The surface that the binder covered was a stretch of beta sheet and the helix beside it, with nonpolar side chains lying among charged ones. It belonged to a DUF4258 domain-containing protein from the Microgenomates group, and the binder was a helical minibinder of 90 residues.

Target sequence: MKIIYTKHAEEKLGTKEAKKFRITKSKIEIITKKPITQENLATGLVRAFGLVDEFRSLCIVYKKENGKIKIITFFPAEKGRYENKILS

Starting binder sequence: MAARSKDEEEVIEDIEILQELAQLAQGGNPPAIDVFQDFFEDMEEMTEKQAEAGGGTARKRRARLKKKRILRRYANTLKNLLRRRRRRRA

Folding the sequences together gives this model.
Amino acid sequence: MKIIYTKHAEEKLGTKEAKKFRITKSKIEIITKKPITQENLATGLVRAFGLVDEFRSLCIVYKKENGKIKIITFFPAEKGRYENKILS
Amino acid sequence: MAARSKDEEEVIEDIEILQELAQLAQGGNPPAIDVFQDFFEDMEEMTEKQAEAGGGTARKRRARLKKKRILRRYANTLKNLLRRRRRRRA
Repeated sequence: MKIIYTKHAEEKLGTKEAKKFRITKSKIEIITKKPITQENLATGLVRAFGLVDEFRSLCIVYKKENGKIKIITFFPAEKGRYENKILS
Repeated sequence: MAARSKDEEEVIEDIEILQELAQLAQGGNPPAIDVFQDFFEDMEEMTEKQAEAGGGTARKRRARLKKKRILRRYANTLKNLLRRRRRRRA
């Protein structure tokens, strides 16, 4: 299934913050395909969770549309709120 | 072709996503509320950083102002959803 990105997600990948956390399309796509856990928020809308490294996590929000996966956004676990909720 | 610029298309996409997430969050599902809050705050942060980076064209400034207006519209929605979630859990 093909993965595409919203403009918001593309812009976020270009930020200093994303580069600092070494977040790449490759990591996003690996987590999207093989998440540690995921939650269906609505039909086709998914929140997936995976590891960036030993210490840090990445949450991916994506939507399944027209046989494609559209990455809406992503959040490093250091934003705090979902690291404990997802793991707990 | 259509009159919309790429800057306007990007703002429309962001607004549509925020609106969809807000609608889902209003149903009360805690993960949907978390995602709405996360995207809201992310839009807020990105919009602020774009303003700091400098003006660009008038179109880019208008696009940022549209984002700020929609964020302001949904700020109370988010606050109310977070209060309701806490009350139900407590």

Every structure and binding outcome here was computed, not measured.

In the starting model, the binder's first helix ran past target residues K7, T6, I72, K63 and A42. Its second helix crossed the target's sheet at L41, R47, V61 and F75 and reached the target's helix at H8, E11 and K12. Each round applied one or more mutations to the running best, meaning the best design up to that point.

Round 1 tested E13->I in the binder's first helix, and in its presence predicted binding appeared diminished. The glutamate had rested against target T6 and hydrogen-bonded to the backbone of target K7. Isoleucine, whose side chain cannot form hydrogen bonds, found no lasting contact. Losing that polar attachment probably accounted for the decline, and the starting design remained the running best.

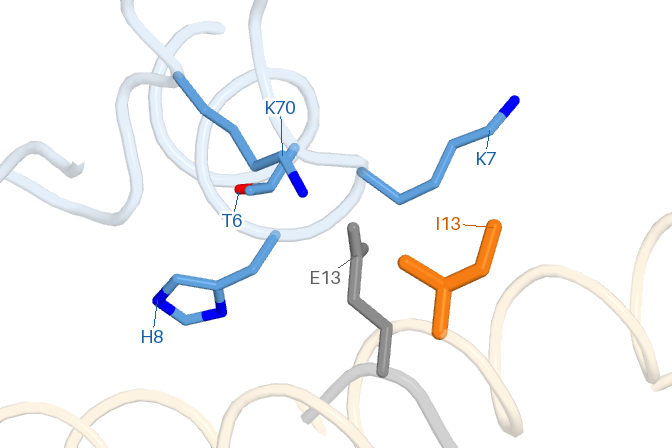
E13->I near target T6, K7, H8 and K70, with the old side chain in gray, the new one in orange and target residues in blue. Only one of the repeated predictions is pictured each time, with dashes for its possible hydrogen bonds; the text follows the consensus of the predictions, so the two can differ.

After F39->S in round 2, the computed affinity was lower. From the second helix, phenylalanine had lain against target H8, I72 and T73, whereas serine only grazed T73. Binder M43 picked up target H8, while binder M46 lost target T15. A small polar side chain presumably left this space between the target's helix and sheet underfilled, and F39 was retained.

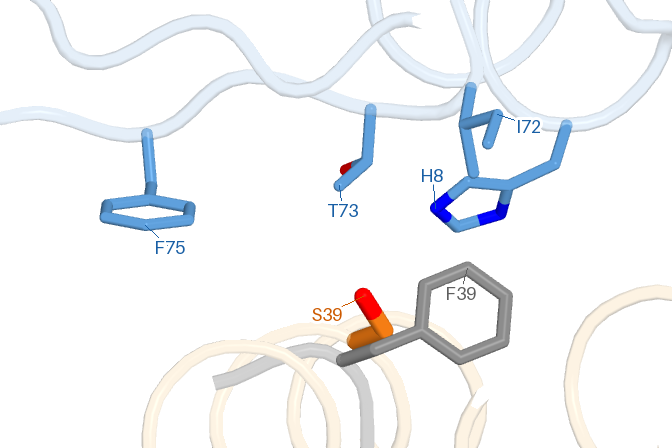
F39->S among target H8, I72, T73 and F75.

Round 3 evaluated E13->H/D14->Y in the first helix, and the result was modelled as a far looser binder than the running best. Binder E13 had engaged target T6 and K7, and binder D14 had just brushed target H8. The mutant could not be placed reliably on the target, so no new contacts explained the drop, and neither mutation could be blamed alone. Both were discarded.

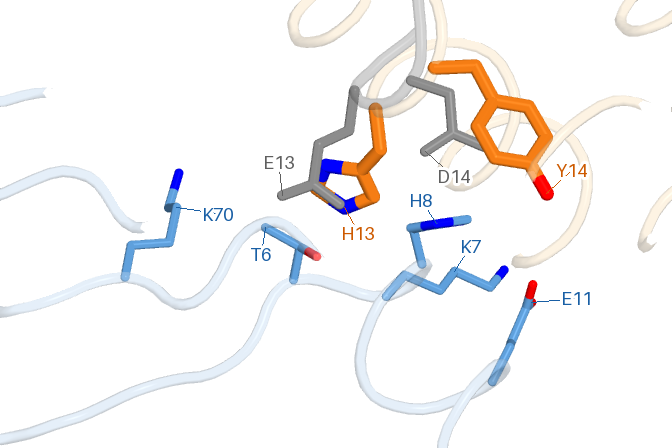
E13->H/D14->Y beside target T6, K7, H8, E11 and K70.

In round 4, M46->V was expected to leave binding about as it was. This second-helix methionine had covered target E11, K12 and T15, and the shorter valine sat against H8 and E11. Elsewhere, binder E13 formed a salt bridge with target K70, and binder D38 a hydrogen bond with target Y82. A smaller nonpolar side chain seemed tolerable, but it was not carried forward.

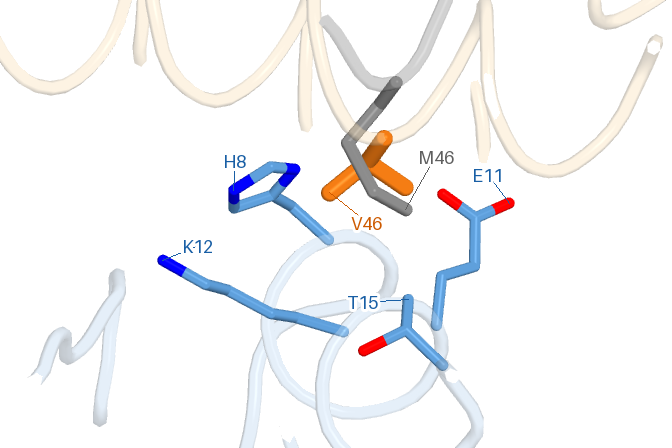
M46->V facing target H8, E11, K12 and T15.

With V35->I present in round 5, modelled binding appeared essentially unaffected. Isoleucine, one carbon larger, kept this second-helix position against target R47 and V61 but not L41. Binder D38 gained a hydrogen bond to target Y82, while binder L24 left target A42 and binder K49 lost its salt bridge to target E17. The gains and losses may have balanced, and the running best stood.

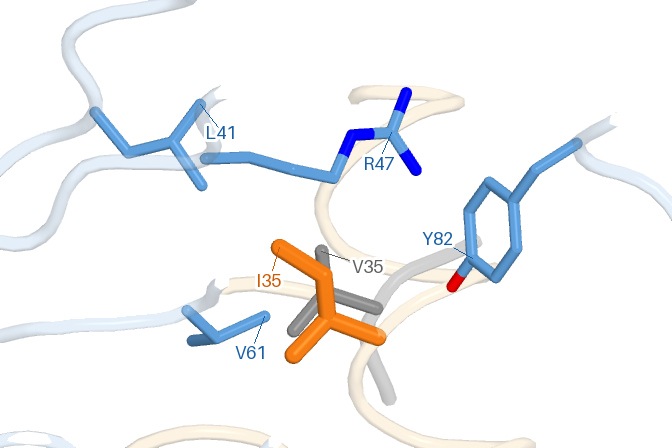
V35->I with target L41, R47, V61 and Y82.

After I17->N in round 6, the predicted affinity was higher. Isoleucine in the first helix had leaned on target T6 and I72. Asparagine still met I72 and added a hydrogen bond to target K63, suggesting that a neutral amide suited this border between nonpolar and charged surface.

The neighbouring contacts shifted too. Binder E13 left target T6 and K7 for a salt bridge with K70, binder D14 hydrogen-bonded to the backbone of target H8, and binder E10 no longer sat near the like charge of target E11. I17->N entered the running best.

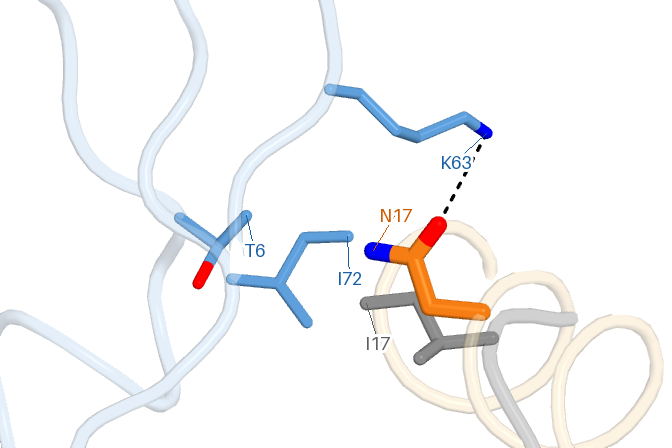
I17->N next to target T6, K63 and I72.

Round 7 evaluated E10->D, which gave a binder predicted to be about as tight as the running best. The shorter acid in the first helix still touched target K7 but no longer formed a salt bridge with it, and binder D42 gained contact with target F75. That salt bridge seemed dispensable, although E10 was kept.

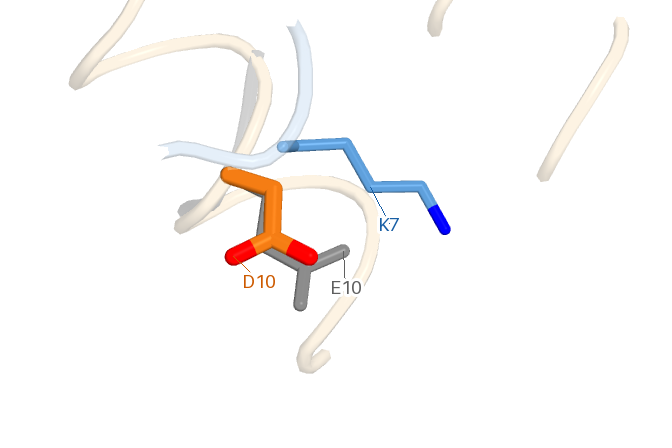
E10->D alongside target K7.

E13->K, in round 8, was expected to make little difference to binding. The charge reversal removed the salt bridge to target K70, and lysine found no stable partner. Meanwhile, binder V11 met target K7, binder V35 met target F75, and binder D38 paired with target K12. These may have compensated, or position 13 may have mattered less once its hydrogen bond to the target's backbone had gone. The mutation was not adopted.

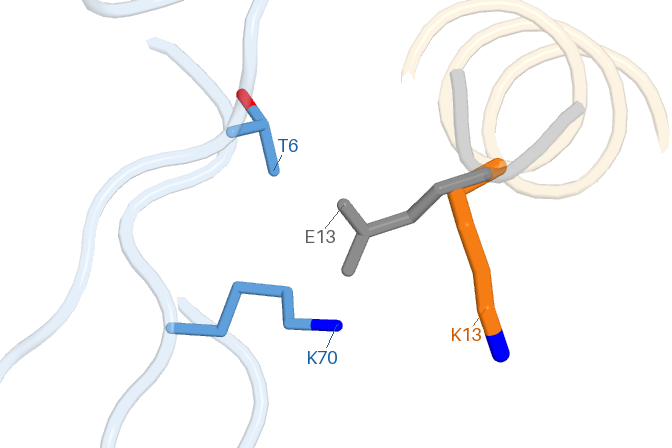
E13->K near target T6 and K70.

In the presence of D38->H in round 9, predicted binding appeared enhanced. Aspartate in the second helix had touched target F75 and formed a salt bridge with target R81. Histidine kept only the F75 contact, so the contacts alone did not explain the gain. Possibly its ring made a better neighbour for an aromatic side chain than a carboxylate, which is costly to shield from water. H38 joined N17 in the running best.

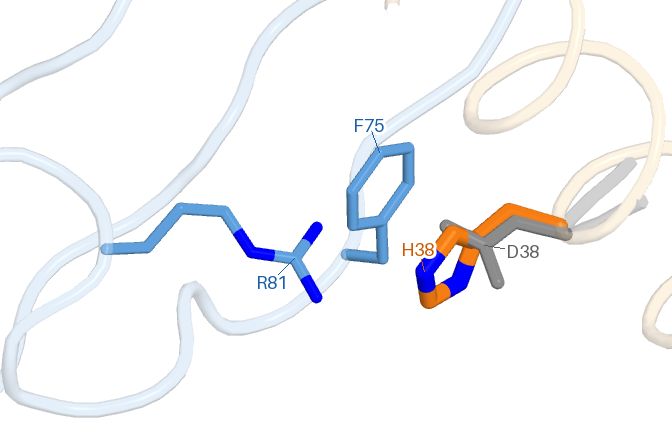
D38->H beside target F75 and R81.

After M46->T in round 10, the modelled affinity was lower. Methionine by then lay across target H8, E11 and K12, while threonine scarcely reached H8 and E11. Binder D42 gained contact with target H8, but binder D14 lost its hydrogen bond there. Since the similarly sized valine had been tolerated in an earlier design, threonine's polarity was a likelier cause than size alone. M46 stayed.

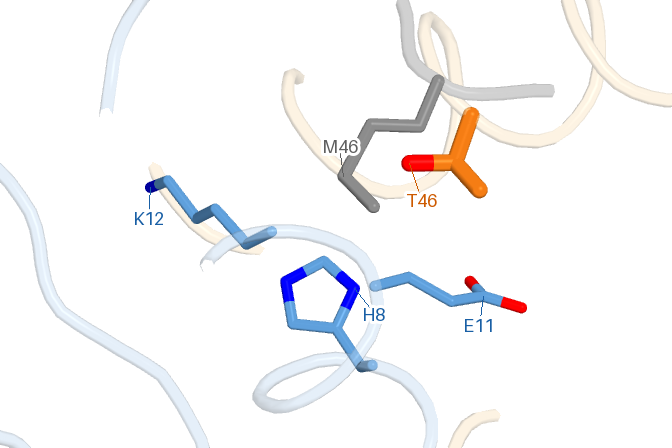
M46->T facing target H8, E11 and K12.

The mutation under evaluation in round 11 was F39->L, and the computed binding was about as tight as that of the running best. Leucine held on to target H8 and T73 but gave up I72, and binder M43 came against target H8. Unlike serine, leucine probably supplied enough nonpolar bulk to stand in for the ring. It brought no advantage and was set aside.

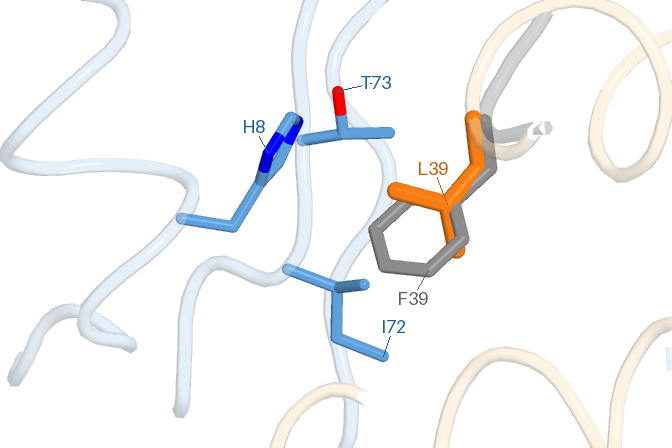
F39->L among target H8, I72 and T73.

In round 12, F39->M was expected to leave binding roughly unchanged. Methionine preserved the contacts with target H8 and I72 and lost T73, with binder M43 again reaching H8. In this design, then, an aromatic ring did not seem essential, though the running best kept it.

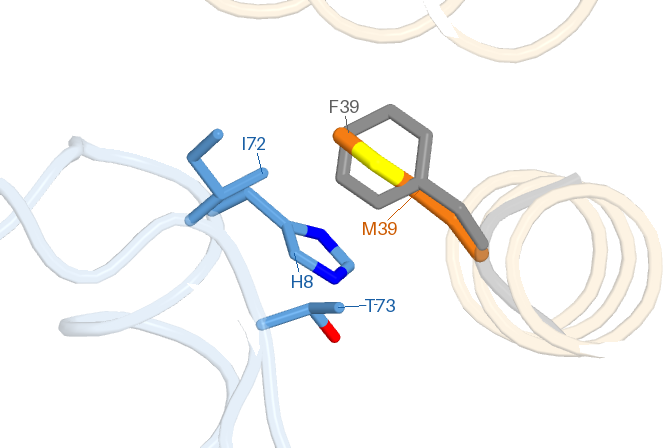
F39->M among target H8, I72 and T73.

With L24->R/D34->E present in round 13, computed binding appeared diminished. Arginine in the first helix rested on target A42, as leucine had. In the second helix, aspartate had paired with target R47 and R81, whereas glutamate paired with R47 alone. The hydrogen bonds from binder D14 to target H8 and from binder N17 to target K63 also disappeared. The first helix may have been unsettled, but the effects of the mutations could not be separated, and the pair was dropped.

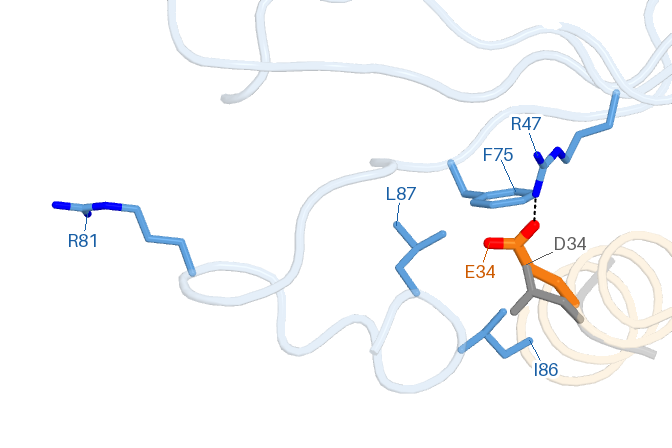
D34->E with target R47, F75, R81, I86 and L87.

After N17->K in round 14, the predicted affinity was lower. Lysine still lay against target I72 but lost the hydrogen bond to target K63, which binder E20 now pressed against. Like the original isoleucine, lysine has no side-chain acceptor for that bond, and it also brought positive charge near K63. Both features plausibly favored asparagine, which was retained.

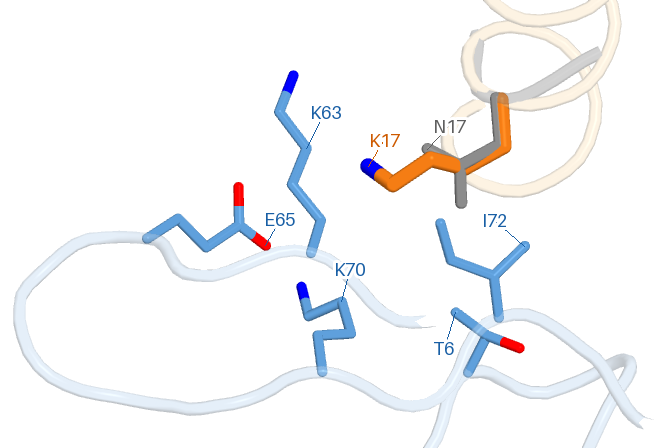
N17->K near target T6, K63, E65, K70 and I72.

Round 15 evaluated D34->E/V35->T in the second helix, and the result was predicted to bind more tightly than the running best. Glutamate kept the salt bridge to target R47, lost the one to R81 and reached F75. Threonine preserved valine's contacts with target L41 and V61 while hydrogen-bonding to R47, as the backbone of binder P31 now did too.

Threonine has nearly valine's shape but carries a hydroxyl, which may have suited an arginine lying beside nonpolar residues. Neither mutation was tested alone, so the credit belonged to the pair, and both entered the running best.

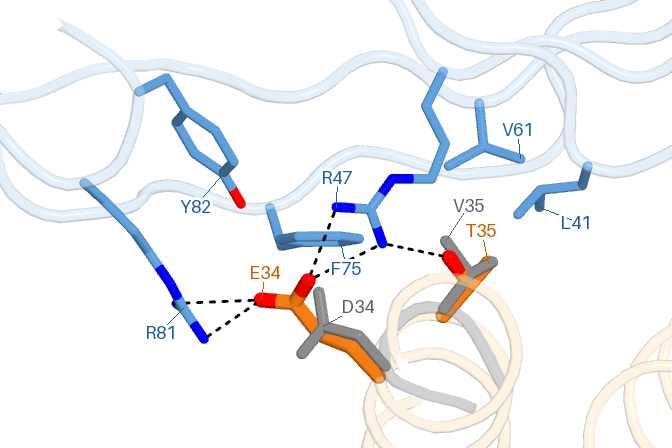
D34->E/V35->T with target L41, R47, V61, F75, R81 and Y82.

D7->P/M46->I, in round 16, was expected to leave binding much as it was. Binder position 7 had no persistent contact with the target before or after. Isoleucine at 46 kept target E11 and K12 and exchanged H8 for T15, while binder D14 came near the like charge of target E11. The result was consistent with position 46 accepting various nonpolar side chains, but neither mutation was kept.

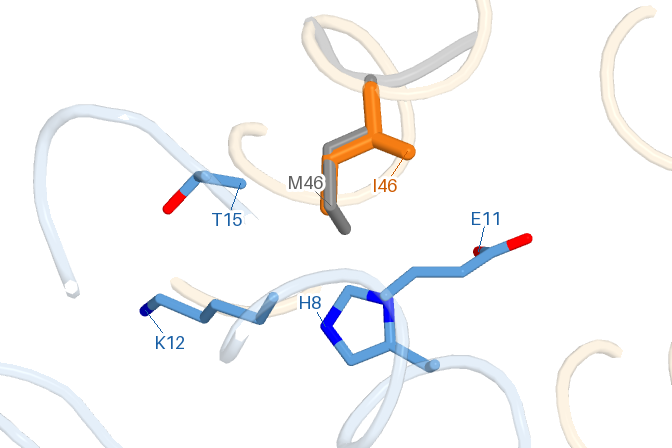
M46->I facing target H8, E11, K12 and T15.

Round 17 returned to F39->M, now in the design carrying E34 and T35, and in its presence modelled binding appeared diminished. As in round 12, methionine touched target H8 and I72 but not T73, and binder M43 met H8. The contacts therefore did not explain the different outcome. Tolerance at this position evidently depended on the rest of the interface, and F39 remained.

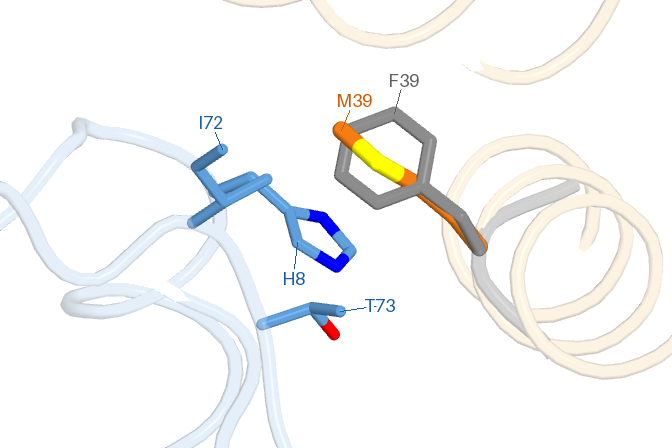
F39->M beside target H8, I72 and T73.

The best design overall came from round 15 and carried I17->N/D34->E/V35->T/D38->H. It was predicted to bind far better than the starting design, and its interface was modelled with confidence.

Final binder sequence: MAARSKDEEEVIEDIENLQELAQLAQGGNPPAIETFQHFFEDMEEMTEKQAEAGGGTARKRRARLKKKRILRRYANTLKNLLRRRRRRRA

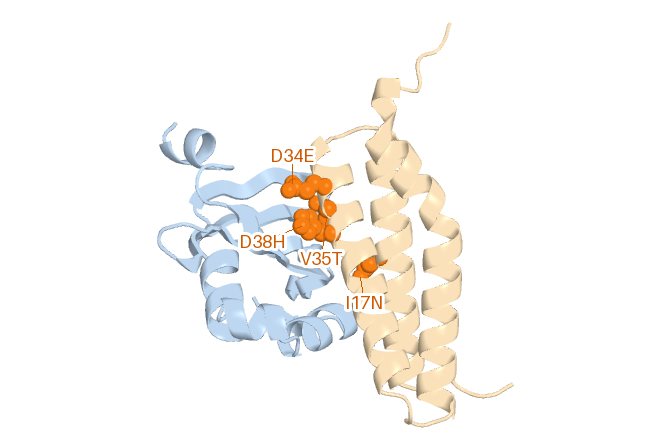
The whole final complex, with the target in pale blue, the binder in pale orange and side chains that differ from the start as orange spheres.

Along the binder's first helix, the predictions favored well-placed polar groups. Position 17 did best as a neutral hydrogen-bonding asparagine between target K63 and I72, ahead of both isoleucine and lysine. Around it, binder E13 and E20 paired with target K70 and K63, and binder D14 held the backbone of target H8. Individual salt bridges were a poor guide, however, since those at binder positions 10, 13 and 38 could be lost without a predicted penalty.

Along the second helix, the predictions favored E34 together with T35 around target R47, and histidine over aspartate at 38 against target F75. Position 39 called for a large nonpolar side chain, most dependably phenylalanine, spanning target H8, I72 and T73. Position 46 called for a nonpolar side chain against the target's helix, with more freedom in its size.

The changes to avoid were small polar residues at binder positions 39 and 46, lysine at 17, and isoleucine at 13, at least where glutamate reached the target's backbone. The predictions also disfavored the combination L24->R/D34->E and, most strongly, E13->H/D14->Y.